# Reading the interface of a minibinder against a RimJ/RimL family acetyltransferase

The starting design was a 69-residue minibinder with three helices and a long loop between the second and third. Its target was a RimJ/RimL family protein N-acetyltransferase from Gemmatimonadota, possibly just one domain of it.

Target sequence: MMLRTERLLLREFQRDDWELMHAYQNDARYLRYYDRERMDPGESQTLVAAFLSWRADRPRIKTQLAIELAATGEMIGNVGVRRDDPAGSDAEIGYELNPDHWGQGFATEAALAMRDWGFGEQGLTRLHAHCIADNAASSNVLEKLGMRREGLLRNHVFQKGRFWDVMLYGLLREEWAEMMAYSRDS

Starting binder sequence: MTLTELLEEFSEEEFVRAFDEAVEILRRRNGRENPEGRSYFSFGGYSSLRELHDVYLLAKALLKERRAA

Here is the predicted structure of the unmutated complex.
């Protein structure tokens, strides 16, 4: 599958993408909120292997797409919408970008396209997400999607020598539909 | 052997079947009653990247076993 935005192409992963993804996943800025100091190349390959396996599932309930800059063809990150229950209609949304491309609205642009695809074409009734509460860049993107804070899990994770809070977010189909109706009338 | 080299030797269909089999084997062995605690990583129903990596390594081993038979 493929989705196009103003500046981005969201496309299926290919086997060779693990090398491009590893390059930014091994950046210290990327790893700040993960329980690791390095990304092993085998771990980046594992992620791409999973994305390829999910693409082949019938029915497909987990979708992770590579984010390309339309102008250059550079792969700069990934974004996905994933259900855990094949019979359910609640899915997790997540995204990550190469740190060299932060601060230009690309994560929001990609996540908006995935949100709209999830509610529209996949018929989802709810999206949810979580992030480390101190990760303001991630929480800002989620809030720009129209997601609401649903809870704060205090000291939920221990990593890098300390406890971190986790913020929970949700968005309902009805809330999304209202946003889309308002945008058309504006 | 990289993922690229693996998929040059085996078809994507063969790999996906082995990956799904590895998921089933490890989920049965590990008993999926709780997340692996409050780790930094939760992705696609996996509680850690190590768990997902074990799936990938087992999938590769299953492919080699099938080819040798």
């Amino acid at each position: 599958m493929m989705l196009r935005t103003e500046r981005l192409l969201l496309r299926e992963f290919q086997r060779d993408d693990w090398e491009l993804m590893h390059a930014y996943q091994n950046d210290a800025r990327y790893l700040r909120y993960y329980d690791r100091e390095r990304m092993d190349p085998g771990e980046s390959q594992t992620l791409v292997a999973a994305f390829l396996s999910w693409r082949a599932d019938r029915p497909r309930i987990k979708t992770q797409l590579a984010i390309e800059l339309a102008a250059t063809g550079e792969m700069i990150g990934n974004v996905g919408v994933r259900r855990d229950d094949p019979a359910g209609s609640d899915a997790e949304i997540g995204y990550e970008l190469n740190p060299d491309h932060w601060g230009q609205g690309f994560a929001t642009e990609a996540a908006l396209a995935m949100r709209d695809w999830g509610f529209g074409e996949q018929g989802l009734t709810r999206l949810h997400a979580h992030c480390i509460a101190d990760n303001a860049a991630s929480s800002n993107v989620l809030e720009k999607l129209g997601m609401r804070r649903e809870g704060l899990l205090r000291n939920h994770v221990f990593q890098k020598g300390r406890f971190w809070d986790v913020m929970l977010y949700g968005l309902l189909r009805e809330e999304w539909a209202e946003m889309m109706a308002y945008s058309r009338d504006s | 052997m990289t993922l690229t080299e693996l998929l040059e030797e085996f078809s994507e269909e063969e790999f996906v079947r082995a990956f799904d089999e590895a998921v089933e084997i490890l989920r049965r062995r590990n008993g999926r009653e709780n997340p692996e605690g409050r780790s930094y990583f939760s992705f696609g129903g996996y509680s850690s990247l190590r768990e997902l990596h074990d799936v990938y390594l087992l999938a590769k081993a299953l492919l080699k076993e099938r080819r040798a038979a």

The binder's first helix lay near target R15, D16 and W18. Its second and third helices rested along the target helix spanning G42 to A56, while its loop placed F43 among target L47, F51, W54, Q64 and R82.

All structures here, and all gains, losses and ties, were computed rather than measured. Each mutant was compared with the parent sequence, meaning the best design up to that point.

## 1. Positions 3, 4, 20 and 39

The first mutant combined L to R at position 3, T to I at 4, D to S at 20 and S to A at 39. L3 had packed against target Q45, V48 and A49. T4 had hydrogen-bonded to target D16 and W18, D20 had bonded to target S53, and S39 had grazed target V157.

Predicted binding was far weaker, and no reliable pose emerged. Putting a charge on a greasy patch and removing T4's hydroxyl were both plausible causes, but neither was isolated.

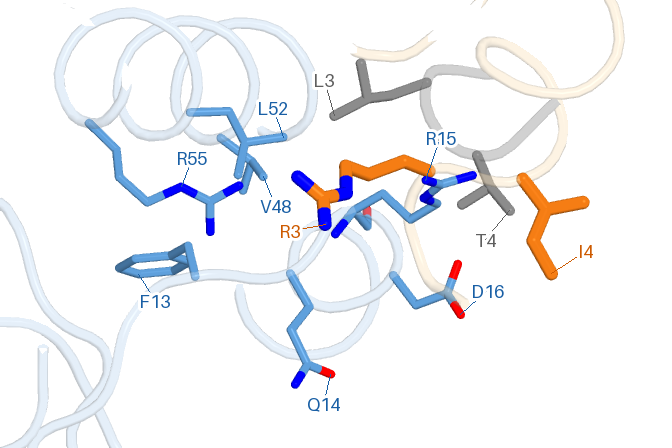
Binder L3R and T4I near target R15, D16 and V48, with old side chains gray, new ones orange and target residues blue. Throughout, dashed lines are the polar contacts of just the one model drawn; some don't hold up in repeat predictions, and the text doesn't count them.

## 2. Positions 45 and 46

The replacements were G to Y at position 45 and Y to E at 46. G45 had only brushed target D84, and Y46 had no lasting partner.

The pair was computed to be favorable and gave the new parent sequence. In a shifted pose, Y45 packed against target H130 and E46 formed a salt bridge with target R36. Two nearly idle positions had found partners, though either could have supplied the gain.

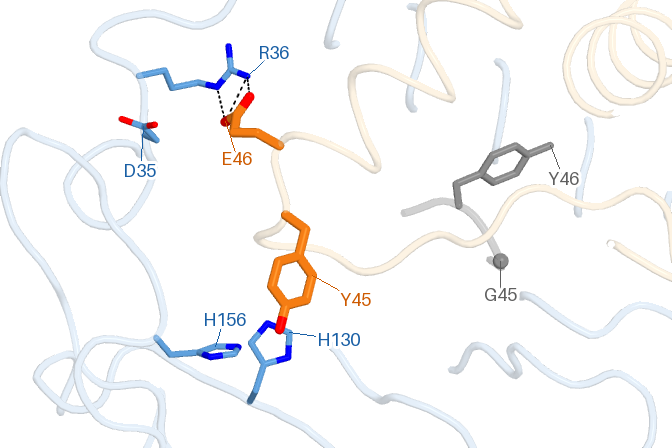
Binder G45Y and Y46E with target D35, R36, H130 and H156.

## 3. Position 3

This mutant carried L to Y at position 3, where leucine nestled among target W18, Q45, V48 and A49.

Predicted binding was sharply reduced, and the binder could not be placed with confidence. The site probably suited leucine's compact, branched shape better than a large polar ring.

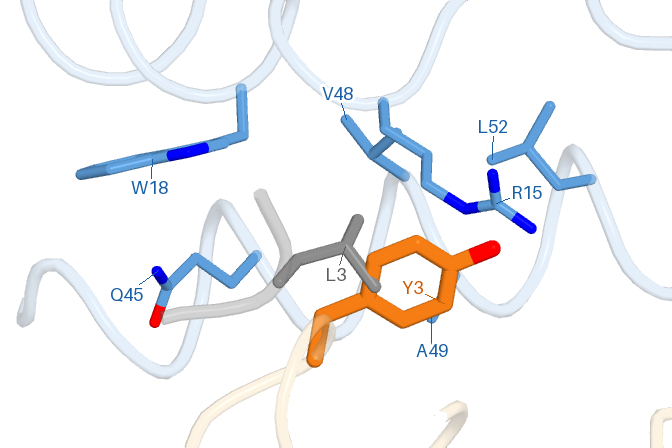
Binder L3Y among target W18, Q45, V48 and A49.

## 4. Position 36

Replacing E to K at position 36 reversed the charge of a loop residue that scarcely reached target P86.

Predicted binding was essentially unchanged, and the parent sequence stayed. The lysine leaned on target P86 without forming a salt bridge, so charge seemed to matter little in this pose.

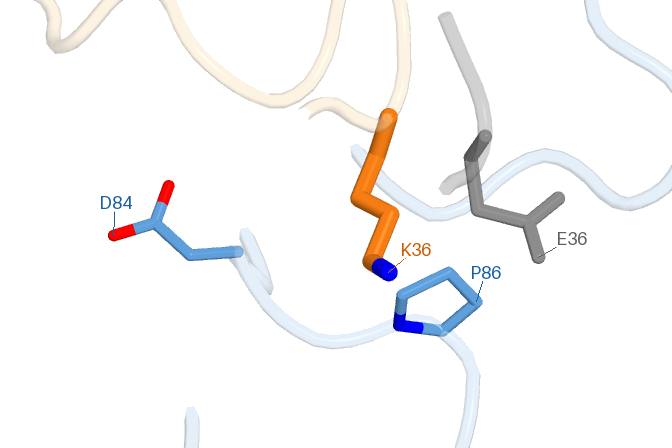
Binder E36K near target D84 and P86.

## 5. Positions 12, 20, 41 and 49

The replacements were E to G at position 12, D to A at 20, F to I at 41 and L to F at 49. E12 had paired with target R55, and D20 with target S53. F41 had rested on target L47, W54 and R82, and L49 on target E43 and L47.

Together they were predicted to weaken binding greatly. The binder sat differently, with F49 in the target pocket around F51 and W54, while G12, A20 and I41 held nothing steadily. Filling that pocket apparently could not offset the losses.

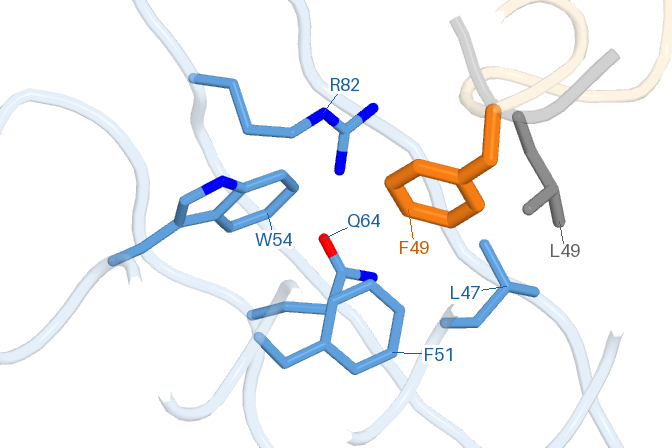
Binder L49F with target L47, F51, W54, Q64 and R82.

## 6. Position 36

Next came E to R at position 36, again replacing the glutamate that skimmed target P86.

Predicted binding stayed about level, so the replacement was not kept. The arginine only grazed target I61, K62 and D84 and, like lysine, formed no salt bridge.

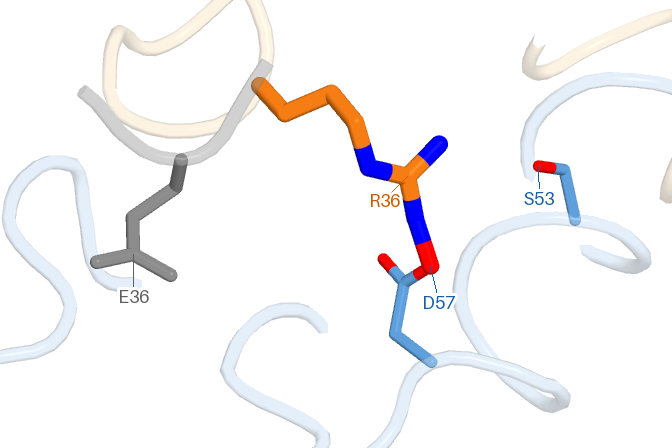
Binder E36R with target S53 and D57.

## 7. Position 12

Here E to N at position 12 replaced the partner of target R55.

This was computed to be highly unfavorable, leaving no trustworthy pose. Asparagine is shorter and uncharged, which suggested that the salt bridge helped anchor the second helix.

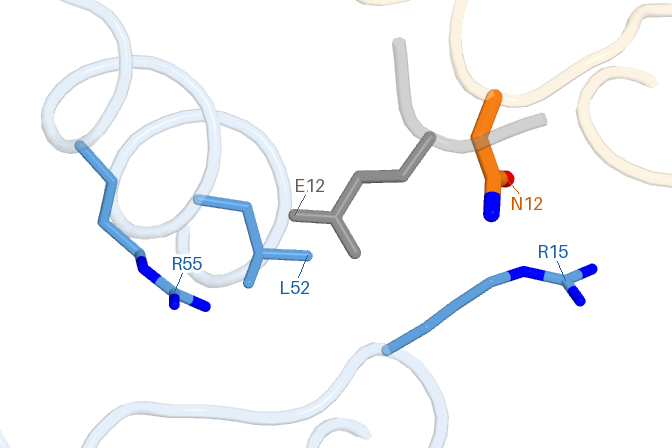
Binder E12N near target R15, L52 and R55.

## 8. Position 49

The replacement L to A at position 49 trimmed a side chain lying against target E43 and L47.

Predicted binding became much weaker. Alanine made only glancing contact with target T46, and was presumably too short to supply leucine's hydrophobic packing.

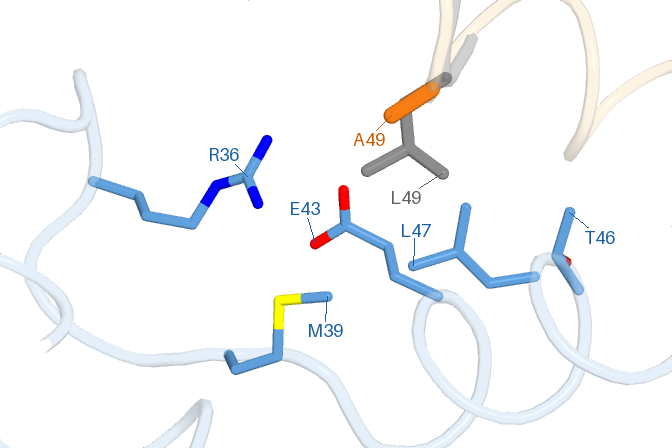
Binder L49A near target E43, T46 and L47.

## 9. Positions 15 and 49

This mutant joined F to V at position 15 with L to I at 49. F15 had covered target A49, and binder L49 had touched target E43 and L47.

Predicted binding was greatly reduced. In a different pose, V15 lost steady contact and I49 moved to target L47, F51 and R82. Both new residues branch close to the backbone, which may have disturbed helix packing, but their effects could not be separated.

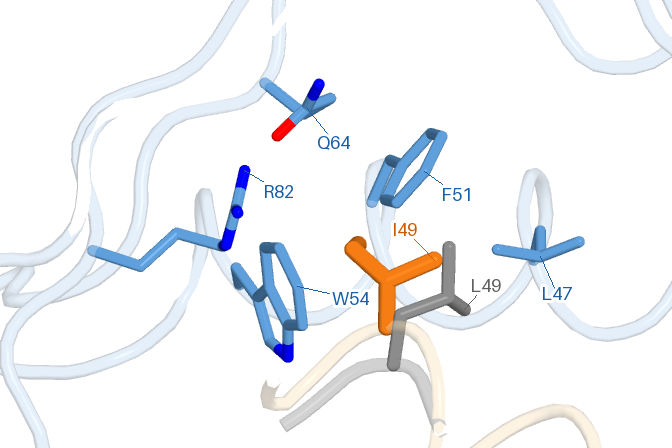
Binder L49I with target L47, F51 and R82.

## 10. Position 44

With G to A at position 44, a methyl group was added to a loop residue that just reached target Y34.

The replacement was predicted to weaken binding severely. The binder adopted another pose, with A44 grazing target H130. Contacts did not explain this; the loop may have needed a backbone shape that glycine adopts more easily.

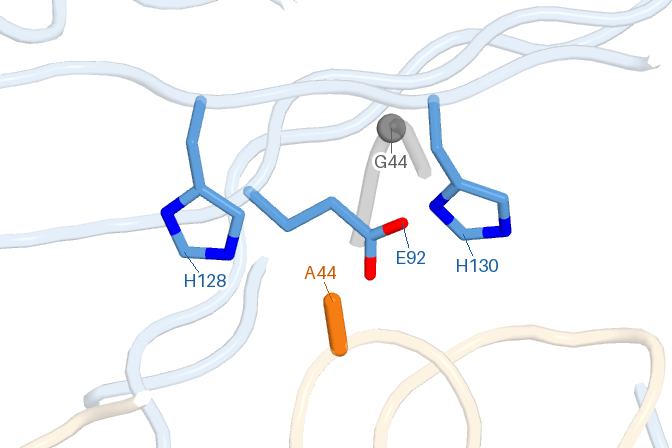
Binder G44A near target E92, H128 and H130.

## 11. Positions 7 and 12

The replacements were L to I at position 7 and E to K at 12. L7 had packed on target R15 and bonded to it through the backbone, while E12 had paired with target R55.

Predicted binding was far weaker. The binder settled differently, and neither new residue kept a partner. A positive charge facing target R55 was the likelier cause, given the asparagine result.

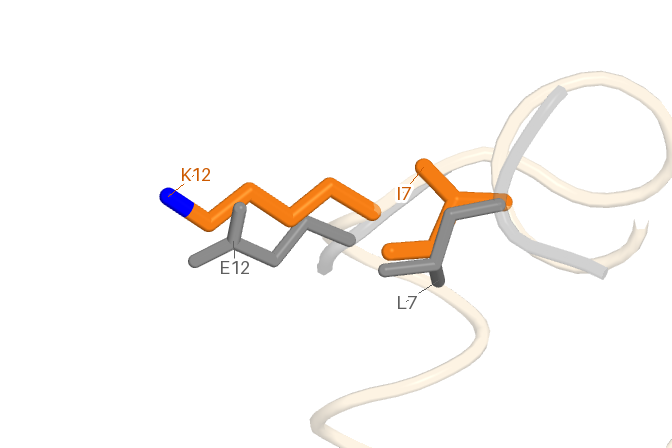
Binder L7I and E12K, with no target residue close enough to be drawn.

## 12. Positions 36, 38, 41 and 43

This mutant combined E to K at position 36, R to M at 38, F to S at 41 and F to P at 43. E36 had brushed target P86, and R38 had no stable contact. F41 had packed on target L47, W54 and R82, and F43 on target F51, Q64, R82 and E96.

Predicted binding improved, and this became the parent sequence. The pose shifted: K36 now formed a salt bridge with target D57 and hydrogen bonds with target S53 and W54. M38 took over packing on target L47 and W54, while S41 met target H130 and P43 met target V157. Since K36 alone had been neutral, the gain probably depended on the loop's rearrangement.

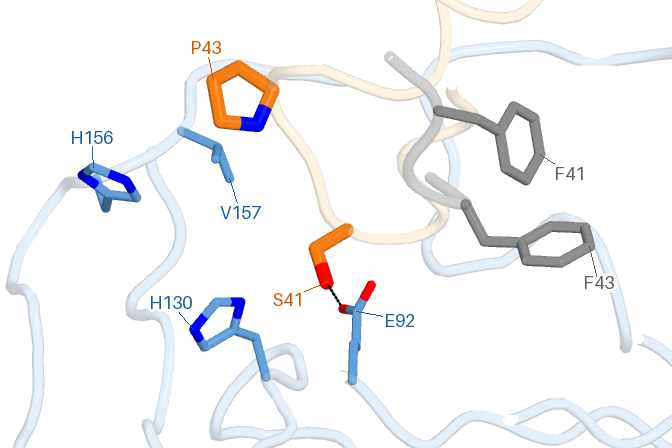
Binder F43P and F41S with target H130, H156 and V157.

## 13. Position 40

Replacing Y to F at position 40 removed the hydroxyl from a ring resting on target F51 and R82.

Predicted binding was stronger, and the replacement was carried forward. F40 kept those contacts, added target L47 and Q64, and made a backbone hydrogen bond to target Y34. Without a hydroxyl to bury, the ring probably fitted this partly hydrophobic pocket better.

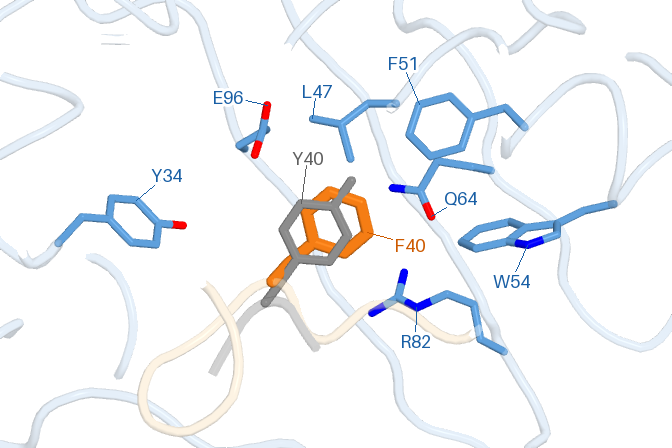
Binder Y40F among target Y34, L47, F51, Q64 and R82.

## 14. Position 7

This time L to I at position 7 came alone, at the residue that lay against target R15.

Predicted binding barely moved, and the parent sequence was retained. I7 still packed on target R15. Its backbone bond was lost, perhaps offset by a new salt bridge from binder E8 to that arginine. This tolerance pointed further toward K12 as the problem in mutant 11, although the parent differed.

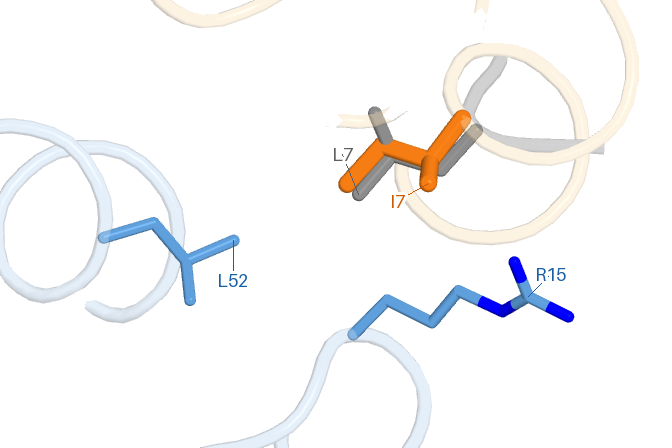
Binder L7I beside target R15 and L52.

## 15. Positions 3, 20, 38 and 56

The replacements were L to M at position 3, D to K at 20, M to Y at 38 and Y to V at 56. L3 had occupied the patch by target W18 and V48, and D20 had bonded to target S53 near the like-charged D57. M38 had touched target L47 and W54, and Y56 target Q45, T46 and A49.

The combination was computed to be strongly unfavorable. K20 gained a salt bridge with target D57, but M3 lost target W18 and V48, Y38 left target L47, and V56 kept only target T46. The lost packing likely outweighed the better charge match.

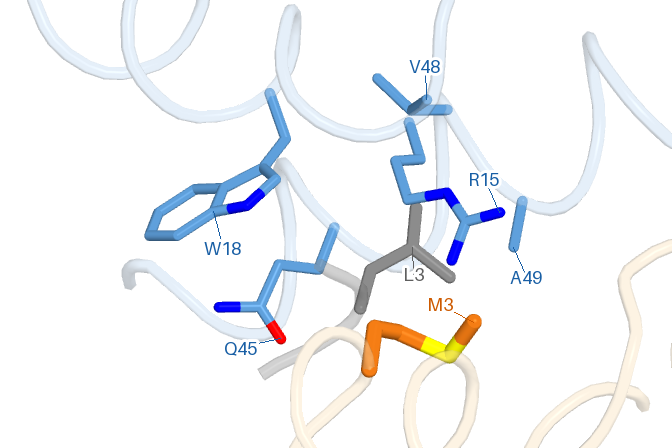
Binder L3M with target W18, Q45, V48 and A49.

## 16. Position 36

Here K to S at position 36 shortened the residue engaging target S53, W54 and D57.

Predicted binding was reduced. Serine lost those contacts and merely skimmed target K62. Lysine's reach and charge appeared to matter once the rearranged loop had brought it to target D57.

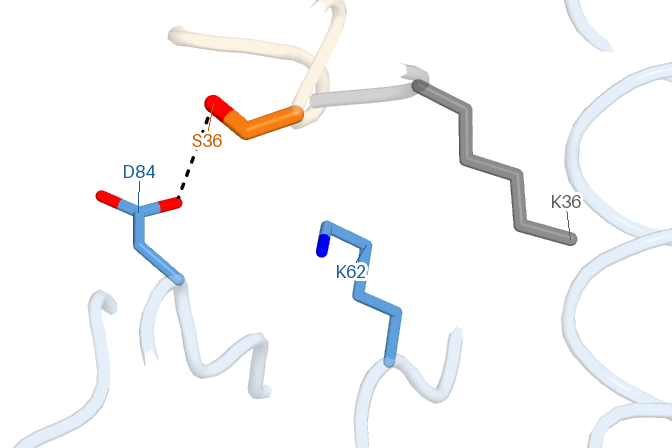
Binder K36S near target K62 and D84.

## 17. Positions 35, 38, 43 and 46

This mutant carried P to L at position 35, M to S at 38, P to F at 43 and E to K at 46. P35 had no regular partner, M38 had lain on target L47 and W54, P43 on target H156 and V157, and E46 had paired with target R36.

Predicted binding fell steeply. F43 added contacts with target H130 and V166, and K46 paired with target D35, but L35 and S38 held nothing and F40 lost target Y34 and Q64. Losing methionine's packing and the prolines' rigidity may have loosened the loop.

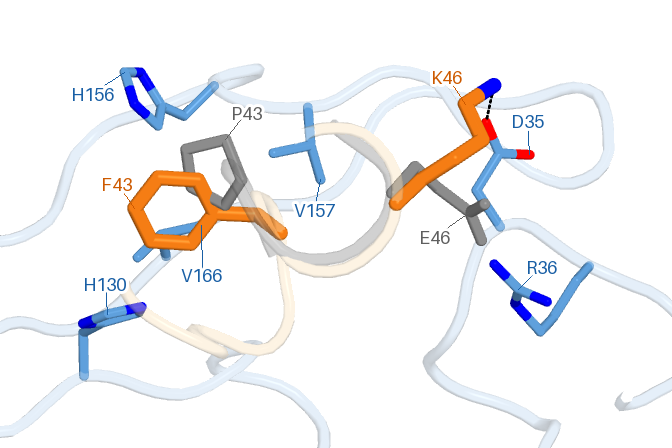
Binder P43F and E46K with target D35, R36, H156 and V157.

## 18. Positions 12, 36, 40 and 41

The replacements were E to H at position 12, K to G at 36, F to M at 40 and S to Q at 41. E12 and K36 had paired with target R55 and D57, respectively. F40 had sat in the pocket by target F51, and S41 had bonded to the backbone of target H130.

These were predicted to weaken binding substantially. Both salt bridges vanished, M40 retained only target L47, and Q41 turned to target Y95 and E96. The outcome agreed with the single replacements at 12 and 36, though no one loss could be blamed.

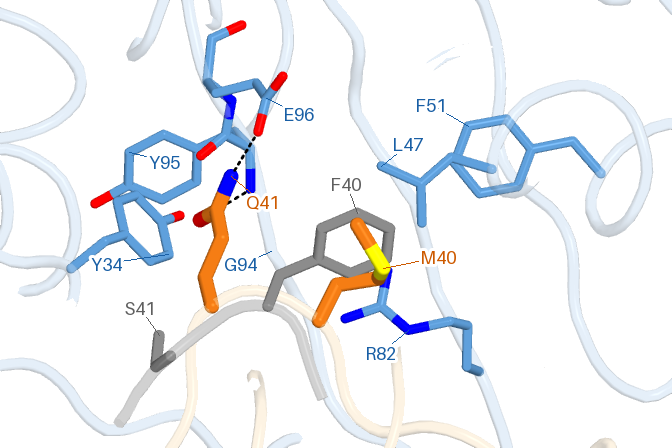
Binder F40M and S41Q with target L47, F51, Y95 and E96.

## The resulting design

The best design was mutant 13, which carried G45Y, Y46E, E36K, R38M, F41S, F43P and Y40F. Its predicted binding was far stronger than that of the starting design, and its interface was modelled with confidence.

Final binder sequence: MTLTELLEEFSEEEFVRAFDEAVEILRRRNGRENPKGMSFSSPGYESSLRELHDVYLLAKALLKERRAA

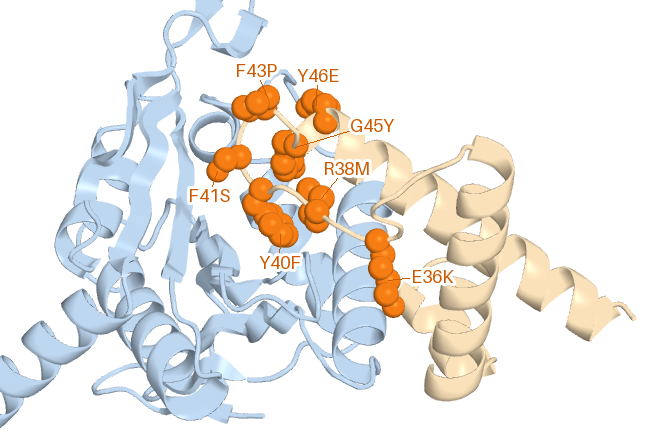
The whole final complex, with the target pale blue, the binder pale orange and side chains that differ from the start as orange spheres.

## What this target wants from a binder

The predictions favored three anchors kept from the start: leucine at binder position 3 against target W18 and V48, glutamate at 12 opposite target R55, and leucine at 49 against target L47. Binder F15, F19 and Y56 also covered the target helix, although none was replaced alone.

In the loop, they favored phenylalanine at 40 for the pocket by target F51, glycine at 44, and lysine at 36 provided it could reach target D57. Hydrophobic M38, small polar S41, rigid P43, aromatic Y45 and acidic E46 were supported only as parts of groups. Position 7 accepted leucine or isoleucine.

The predictions argued against a bulky ring at 3, loss of the acid at 12, a short side chain at 49 and even a methyl group at 44. New salt bridges or aromatic contacts did not rescue mutants that gave up established packing elsewhere.